Researcher: The target is an antibiotic biosynthesis monooxygenase from Euryarchaeota, or possibly one domain of it: MAIMRLWHGRIPREKGDAYERFLIERAVLDYSSVGGLLKLYFTRRDEDNETHFLLVTIWDSWESIKKFAGENPELAKYYLEDDKFLLEKEKYVQHYEIFYER

The starting design is an 83-residue minibinder: NSKDKEKIEAIKRMVYEEQIEIFRNLVKYMLKKNSEEEAREKLKEIFRRFMKKQAKNRGVEDPSELLEFADELLEQLLKEVLQ

Here is the predicted structure of the unmutated complex.
């Protein structure tokens, strides 16, 4: 059963484009490199003072997610570079089992 | 060496069987955001970094063939996307 993993981050509005480029150049292939990734949707929403990123990934199993995220997959993973972008480092990510798709 | 050859073949197979669409979409993204020349330069480094990481993770001692594969894959995908 496929599993959706949701990572959320808040960035100052003026840094949104730079963080998008960082995610493309580093994170897209890092997520893909562990195997079991079915879909990846890196998304953003701009507000007046902040840009919100939602990284949506769909995995074939918890085993695959643990290869990416370690033995405690509920914990968020961060790059060192995230410290110069993120307004907050959320401790946890959310997972949802996919029970229907088309 | 023969162990490296098997590991290299496995990496190439994984890329084509599991990862190819992600590489293609990166090419599309970079061409949308950059000139063809700039996109090629950025993508070359990105593709090569991925292959170096795969080589390290699997214990490939000489990644040269994988770096050549990265460059060839990039040119293949650029042709596909630009046509």
């Amino acid at each position: 059963m496929a599993i959706m993993r949701l990572w959320h981050g808040r960035i100052p509005r003026e840094k949104g484009d730079a963080y998008e480029r960082f995610l493309i150049e580093r994170a897209v292939l890092d997520y893909s490199s562990v195997g079991g990734l079915l879909k990846l949707y890196f998304t953003r929403r701009d507000e007046d003072n902040e840009t919100h990123f939602l990284l949506v990934t769909i995995w074939d199993s918890w085993e695959s997610i643990k290869k990416f995220a370690g033995e405690n997959p509920e914990l968020a993973k961060y790059y060192l570079e995230d410290d110069k972008f993120l307004l907050e480092k959320e401790k946890y990510v959310q997972h949802y089992e996919i029970f229907y798709e088309r | 060496n023969s162990k490296d050859k098997e590991k290299i073949e496995a990496i190439k197979r994984m890329v084509y069987e599991e990862q190819i669409e992600i590489f293609r979409n990166l090419v599309k993204y970079m061409l949308k955001k950059n000139s063809e020349e700039e996109a090629r330069e950025k993508l070359k480094e990105i593709f090569r970094r991925f292959m170096k990481k795969q080589a390290k993770n699997r214990g490939v001692e000489d990644p040269s063939e994988l770096l050549e594969f990265a460059d060839e894959l990039l040119e293949q995908l650029l042709k596909e996307v630009l046509q």

Where do they meet?

Modeller: Binder helices 1 and 2 lie against a helical stretch of the target, from Glu20 to Ser33, which leads into a loop. The target offers nonpolar Ile24, Val28 and Leu29 among charged Glu20, Glu25, Arg26 and Asp30. All structures and binding effects here are computed, so they are plausible guesses rather than measurements.

Researcher: With the starting design as the baseline, how does the L26G mutant bind?

Modeller: More weakly, by prediction. Binder Leu26, in helix 1, rests against target Val28 and Leu29. With glycine, no reliable binding arrangement emerges, probably because that nonpolar packing is gone.

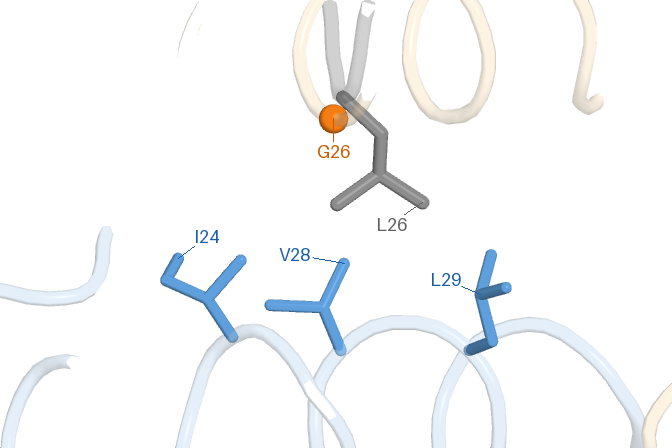
L26G near target Ile24, Val28 and Leu29, with the old side chain gray, the new one orange and target residues blue. Each close-up shows one of several predicted models, with close polar atoms joined by dashes; the discussion ignores those that don't recur across predictions.

Researcher: Does I46H favour binding or disfavour it?

Modeller: It is predicted to disfavour it. Binder Ile46, in helix 2, lies against target Glu25. The mutant cannot be placed with confidence, so a poor fit for the polar ring is only a guess.

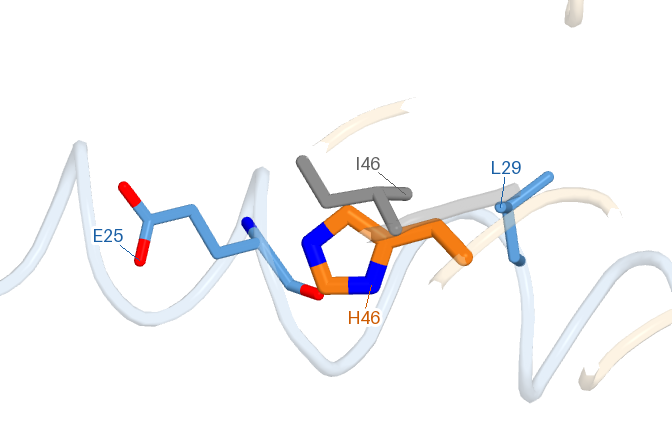
I46H beside target Glu25 and Leu29.

Researcher: Is I46E an upgrade or a downgrade?

Modeller: A predicted downgrade. Glutamate still touches target Glu25 and adds a salt bridge to target Arg26, while binder Leu26 and Met30 gain packing. Repulsion from the equally negative Glu25 may outweigh those gains.

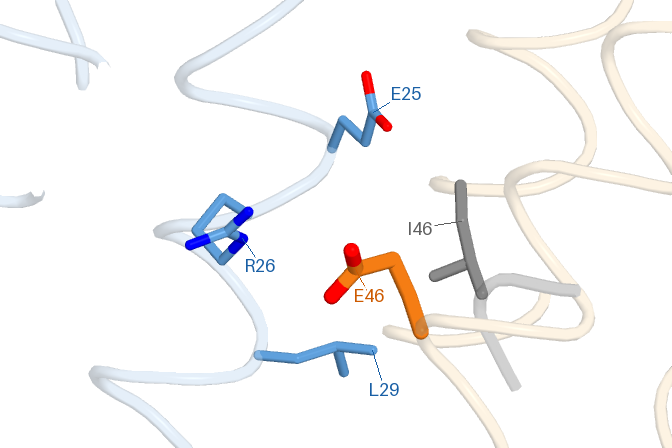
I46E beside target Glu25, Arg26 and Leu29.

Researcher: If I introduce N57R, does binding go down?

Modeller: No, predicted binding goes up, and this mutant becomes the baseline. Binder Asn57, in helix 2, has no lasting contact, and arginine only grazes target Ser33, which hardly explains the gain.

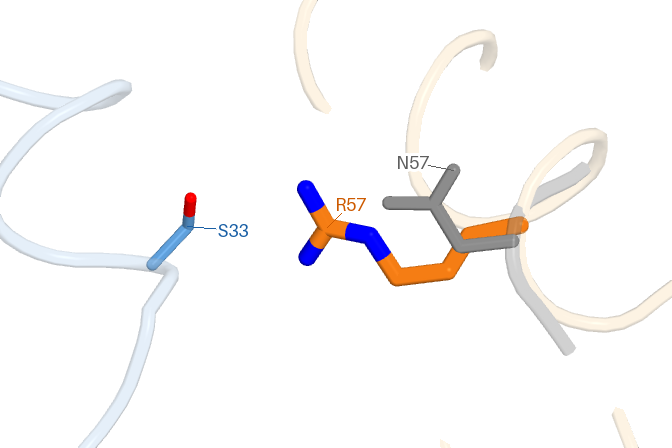
N57R beside target Ser33.

Researcher: How does L26H compare with that baseline?

Modeller: It is expected to bind far more weakly. Histidine keeps leucine's contacts with target Val28 and Leu29, and also touches target Ile24 and hydrogen-bonds to its backbone. Burying a polar ring in this nonpolar patch probably costs more than the bond repays.

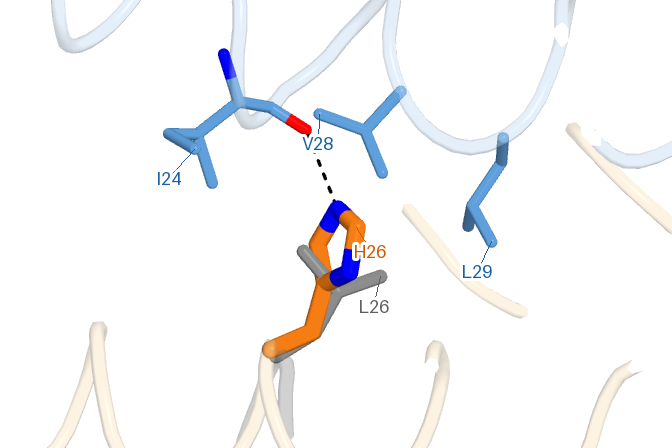
L26H among target Ile24, Val28 and Leu29.

Researcher: Does M30K help binding or hurt it?

Modeller: It hurts badly in the prediction. Binder Met30, in helix 1, only brushes target Ile24 and Glu25, yet lysine leaves no dependable model of the complex. Such light contacts don't explain so large a loss.

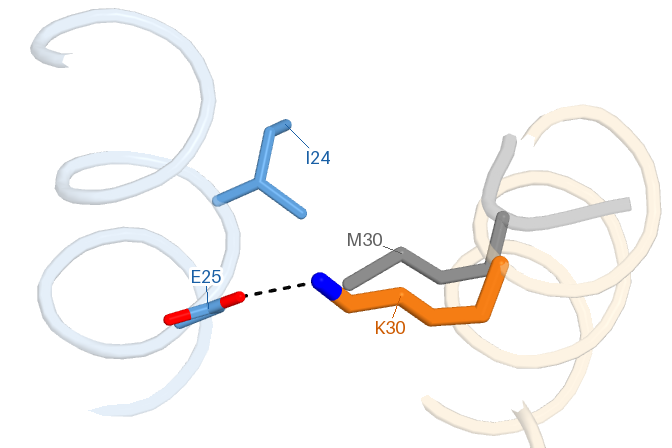
M30K beside target Ile24 and Glu25.

Researcher: Is K42N a step up or down?

Modeller: Neither; it is modelled as a sideways move, so Lys42 stays. This helix 2 lysine forms a salt bridge with target Glu25, whereas asparagine just skims target Arg21. Binder Met30 and Asn34 also pick up contacts with Arg21, perhaps offsetting the lost bridge.

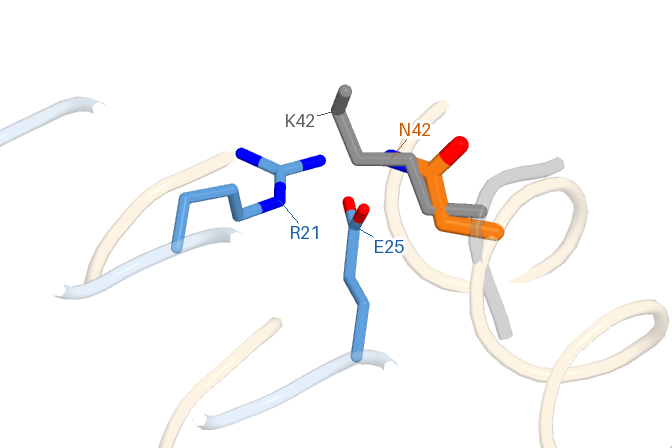
K42N beside target Arg21 and Glu25.

Researcher: Does binding fall with Y29E?

Modeller: Yes, it is predicted to drop sharply. Binder Tyr29, in helix 1, hydrogen-bonds to target Glu20 and leans on both Glu20 and Ile24. The mutant's placement is uncertain, but it plausibly suffers from losing the ring and bringing negative charge near Glu20.

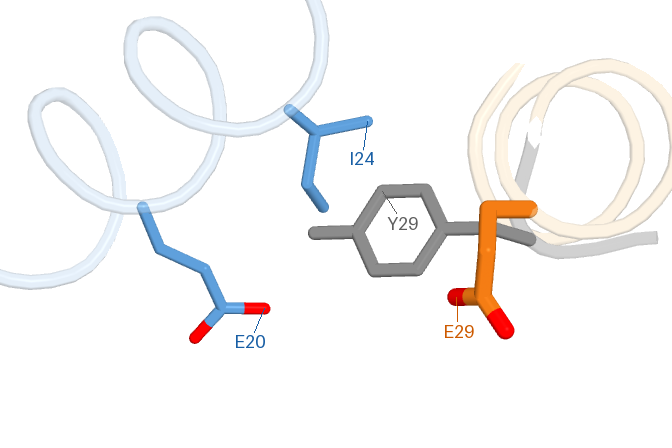
Y29E beside target Glu20 and Ile24.

Researcher: And how does Y29I bind?

Modeller: More weakly than the baseline, as computed. Isoleucine still meets target Ile24, as binder Leu26 and Lys33 now do, but the hydrogen bond and packing with target Glu20 vanish. Nonpolar contact seems to replace only part of what tyrosine supplies.

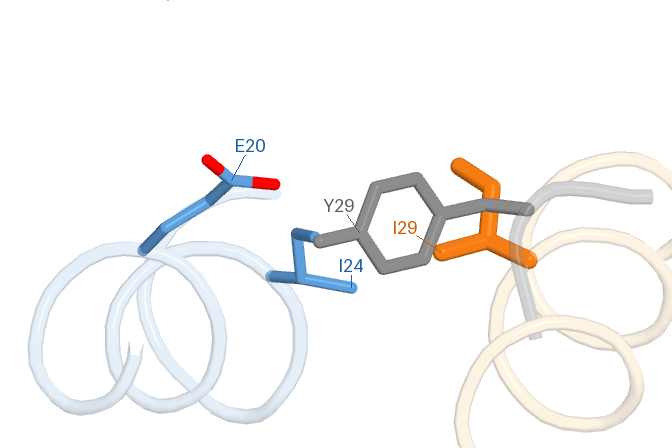
Y29I beside target Glu20 and Ile24.

Researcher: Is K53H favourable or unfavourable?

Modeller: Unfavourable, by prediction. Binder Lys53, in helix 2, makes a salt bridge with target Asp30. Histidine, shorter and mostly uncharged, holds no persistent contact, which likely accounts for the loss.

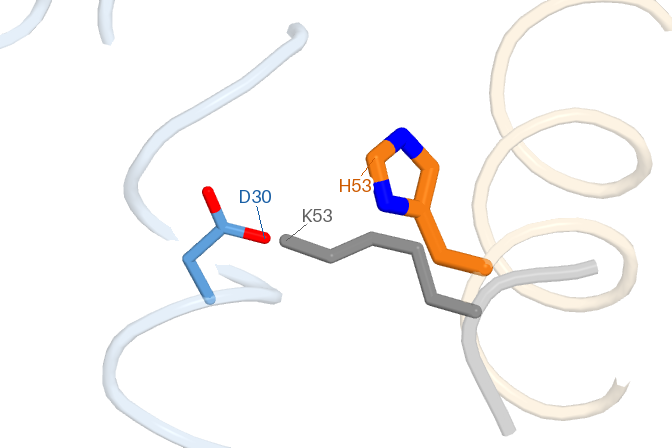
K53H beside target Asp30.

Researcher: Would I22V be an upgrade or a downgrade?

Modeller: Neither; predicted binding is about the same, and Ile22 stays. This helix 1 residue lightly touches target Val28, Leu29 and Ser32, while the smaller valine settles against Ser32. The trade appears even.

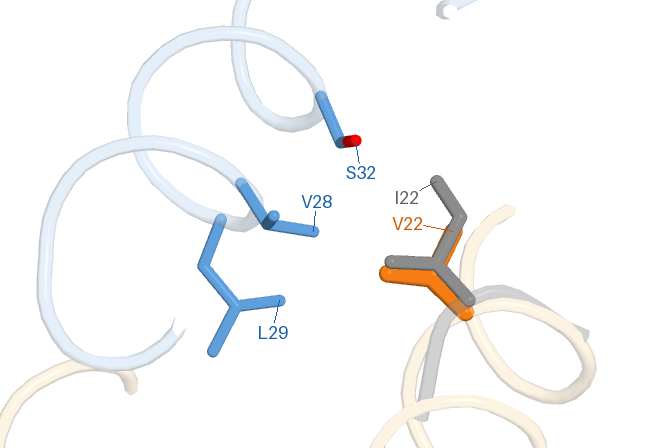
I22V beside target Val28, Leu29 and Ser32.

Researcher: If I introduce I46M, does binding drop?

Modeller: No, it is predicted to rise, and the mutation joins the baseline. Methionine lies against target Glu25 as isoleucine does, while target Glu20 loses its packing with binder Tyr29 and its salt bridge with binder Lys33. The contacts don't explain the gain, though a flexible, unbranched nonpolar chain may fit more comfortably.

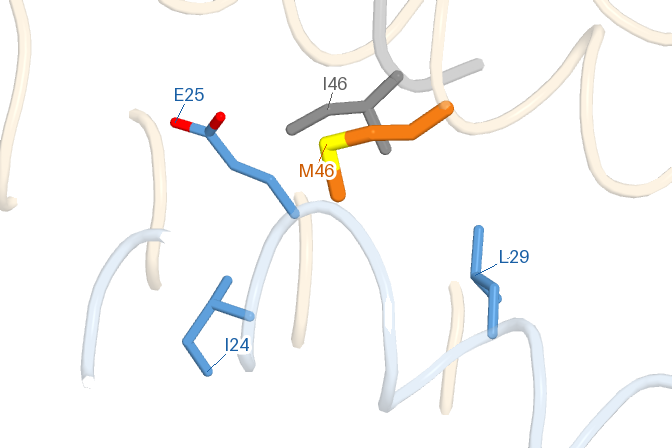
I46M beside target Ile24, Glu25 and Leu29.

Researcher: Describe how M14F binds compared with the baseline.

Modeller: More tightly in the prediction, so it is carried forward. Binder Met14, in helix 1, has no stable contact, whereas phenylalanine reaches target Ser33 and Gly35. Binder Gln19 also gains a hydrogen bond to target Ser32. Glycine leaves the loop's backbone exposed, which may suit a flat ring.

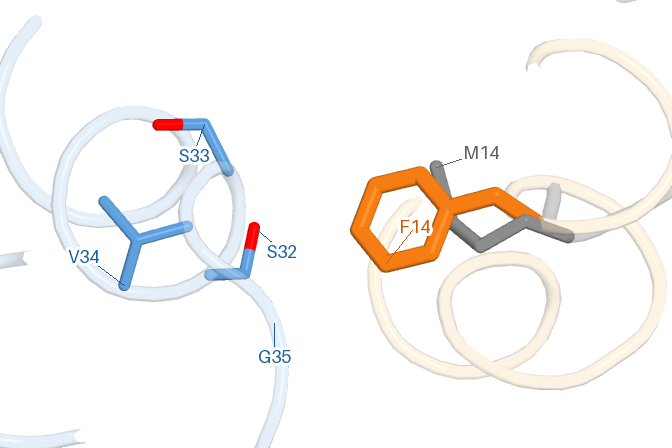
M14F beside target Ser32, Ser33, Val34 and Gly35.

Researcher: Does the reversal M46I favour binding or disfavour it?

Modeller: It disfavours predicted binding, so Met46 stays. Isoleucine keeps the contact with target Glu25 and even adds target Leu29. Methionine's advantage therefore persists alongside binder Phe14, perhaps through shape rather than extent of contact.

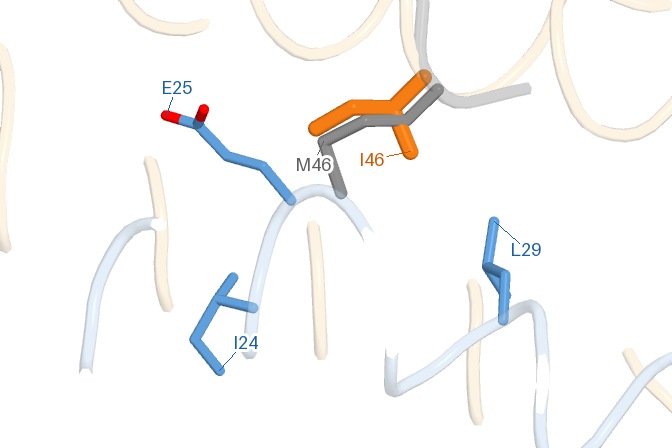
M46I beside target Ile24, Glu25 and Leu29.

Researcher: Is Q19R an upgrade or a downgrade?

Modeller: A predicted upgrade, and it enters the baseline. Binder Gln19, in helix 1, touches and hydrogen-bonds to target Ser32. Arginine keeps the packing and the backbone bond there, and adds bonds to the backbone of target Val34 and Leu37. Its long reach and several hydrogen-bond donors probably suit the loop's carbonyls, although binder Phe14 loses touch with target Ser33.

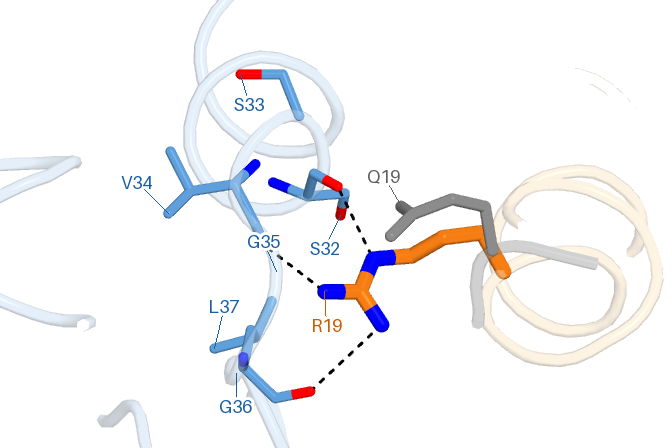
Q19R beside target Ser32 through Leu37.

Researcher: Does binding go down with M46K?

Modeller: Yes, steeply, as modelled. Lysine lies against target Glu25 like methionine, but forms no salt bridge. Binder Lys42 loses its own bridge to Glu25, binder Leu26 leaves target Val28, and binder Tyr29 loses its hydrogen bond to target Glu20. A charge here seems to unsettle the surrounding interface, even when it looks complementary.

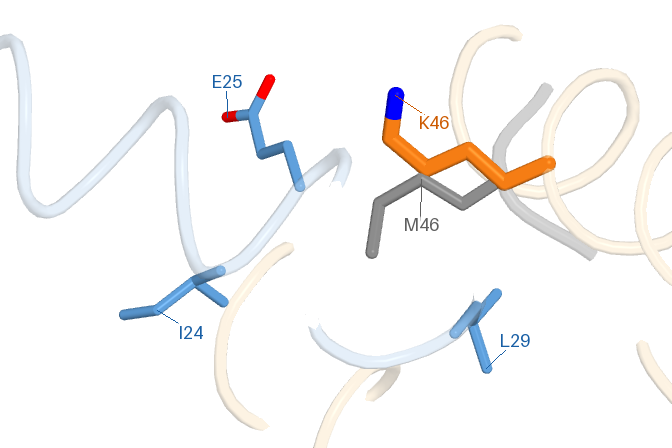
M46K beside target Ile24, Glu25 and Leu29.

Researcher: How does F14Y bind relative to the baseline?

Modeller: It is expected to bind more weakly. Tyrosine swaps phenylalanine's packing against target Gly35 for a hydrogen bond to the backbone of target Ser32, and binder Lys53 loses its bridge to target Asp30. Satisfying the hydroxyl may pull the ring out of place.

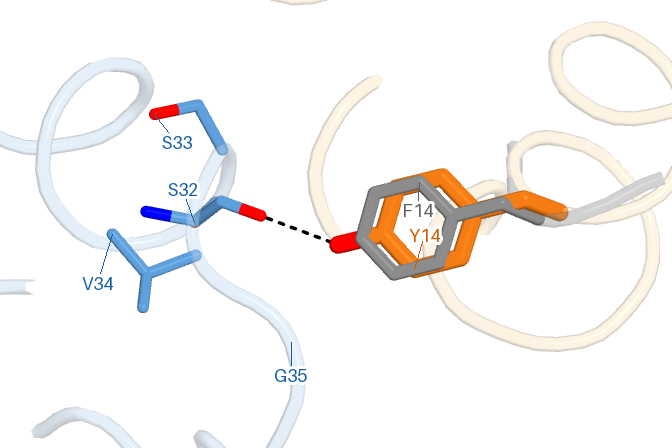
F14Y beside target Ser32, Ser33, Val34 and Gly35.

Researcher: Which design comes out best overall?

Modeller: The one carrying M14F, Q19R, I46M and N57R. It is predicted to bind far better than the starting design, with a confidently modelled interface.

Its sequence is: NSKDKEKIEAIKRFVYEERIEIFRNLVKYMLKKNSEEEAREKLKEMFRRFMKKQAKRRGVEDPSELLEFADELLEQLLKEVLQ

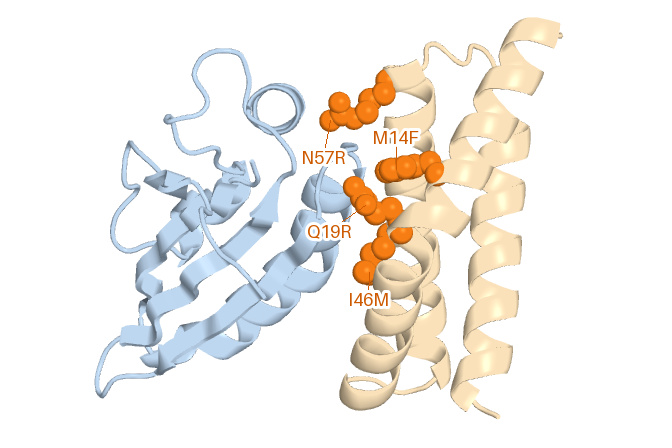
The final complex, with the target pale blue, the binder pale orange and side chains that differ from the start as orange spheres.

Researcher: So what does this target want from a binder?

Modeller: The predictions favour a nonpolar centre, with binder Phe23, Leu26 and Phe50 gathered around target Leu29, and Leu26 also covering target Val28. At one end, binder Tyr29 supplies a ring for target Ile24 and a hydrogen bond for target Glu20. At the other, the target's loop appears to suit a plain aromatic ring at binder position 14 and a long hydrogen-bond donor, arginine, at 19.

On binder helix 2, they favour flexible, uncharged methionine at 46, lysine at 53 to pair with target Asp30, and arginine at 57, for unclear reasons. Binder positions 22 and 42 tolerate valine and asparagine respectively.

In the binder, they argue against glycine or histidine at 26, glutamate or isoleucine at 29, lysine at 30, histidine or either charge at 46, histidine at 53 and tyrosine at 14. An added hydrogen bond or salt bridge does not by itself improve predicted binding, especially when it brings a polar group to a position where a nonpolar side chain already fits.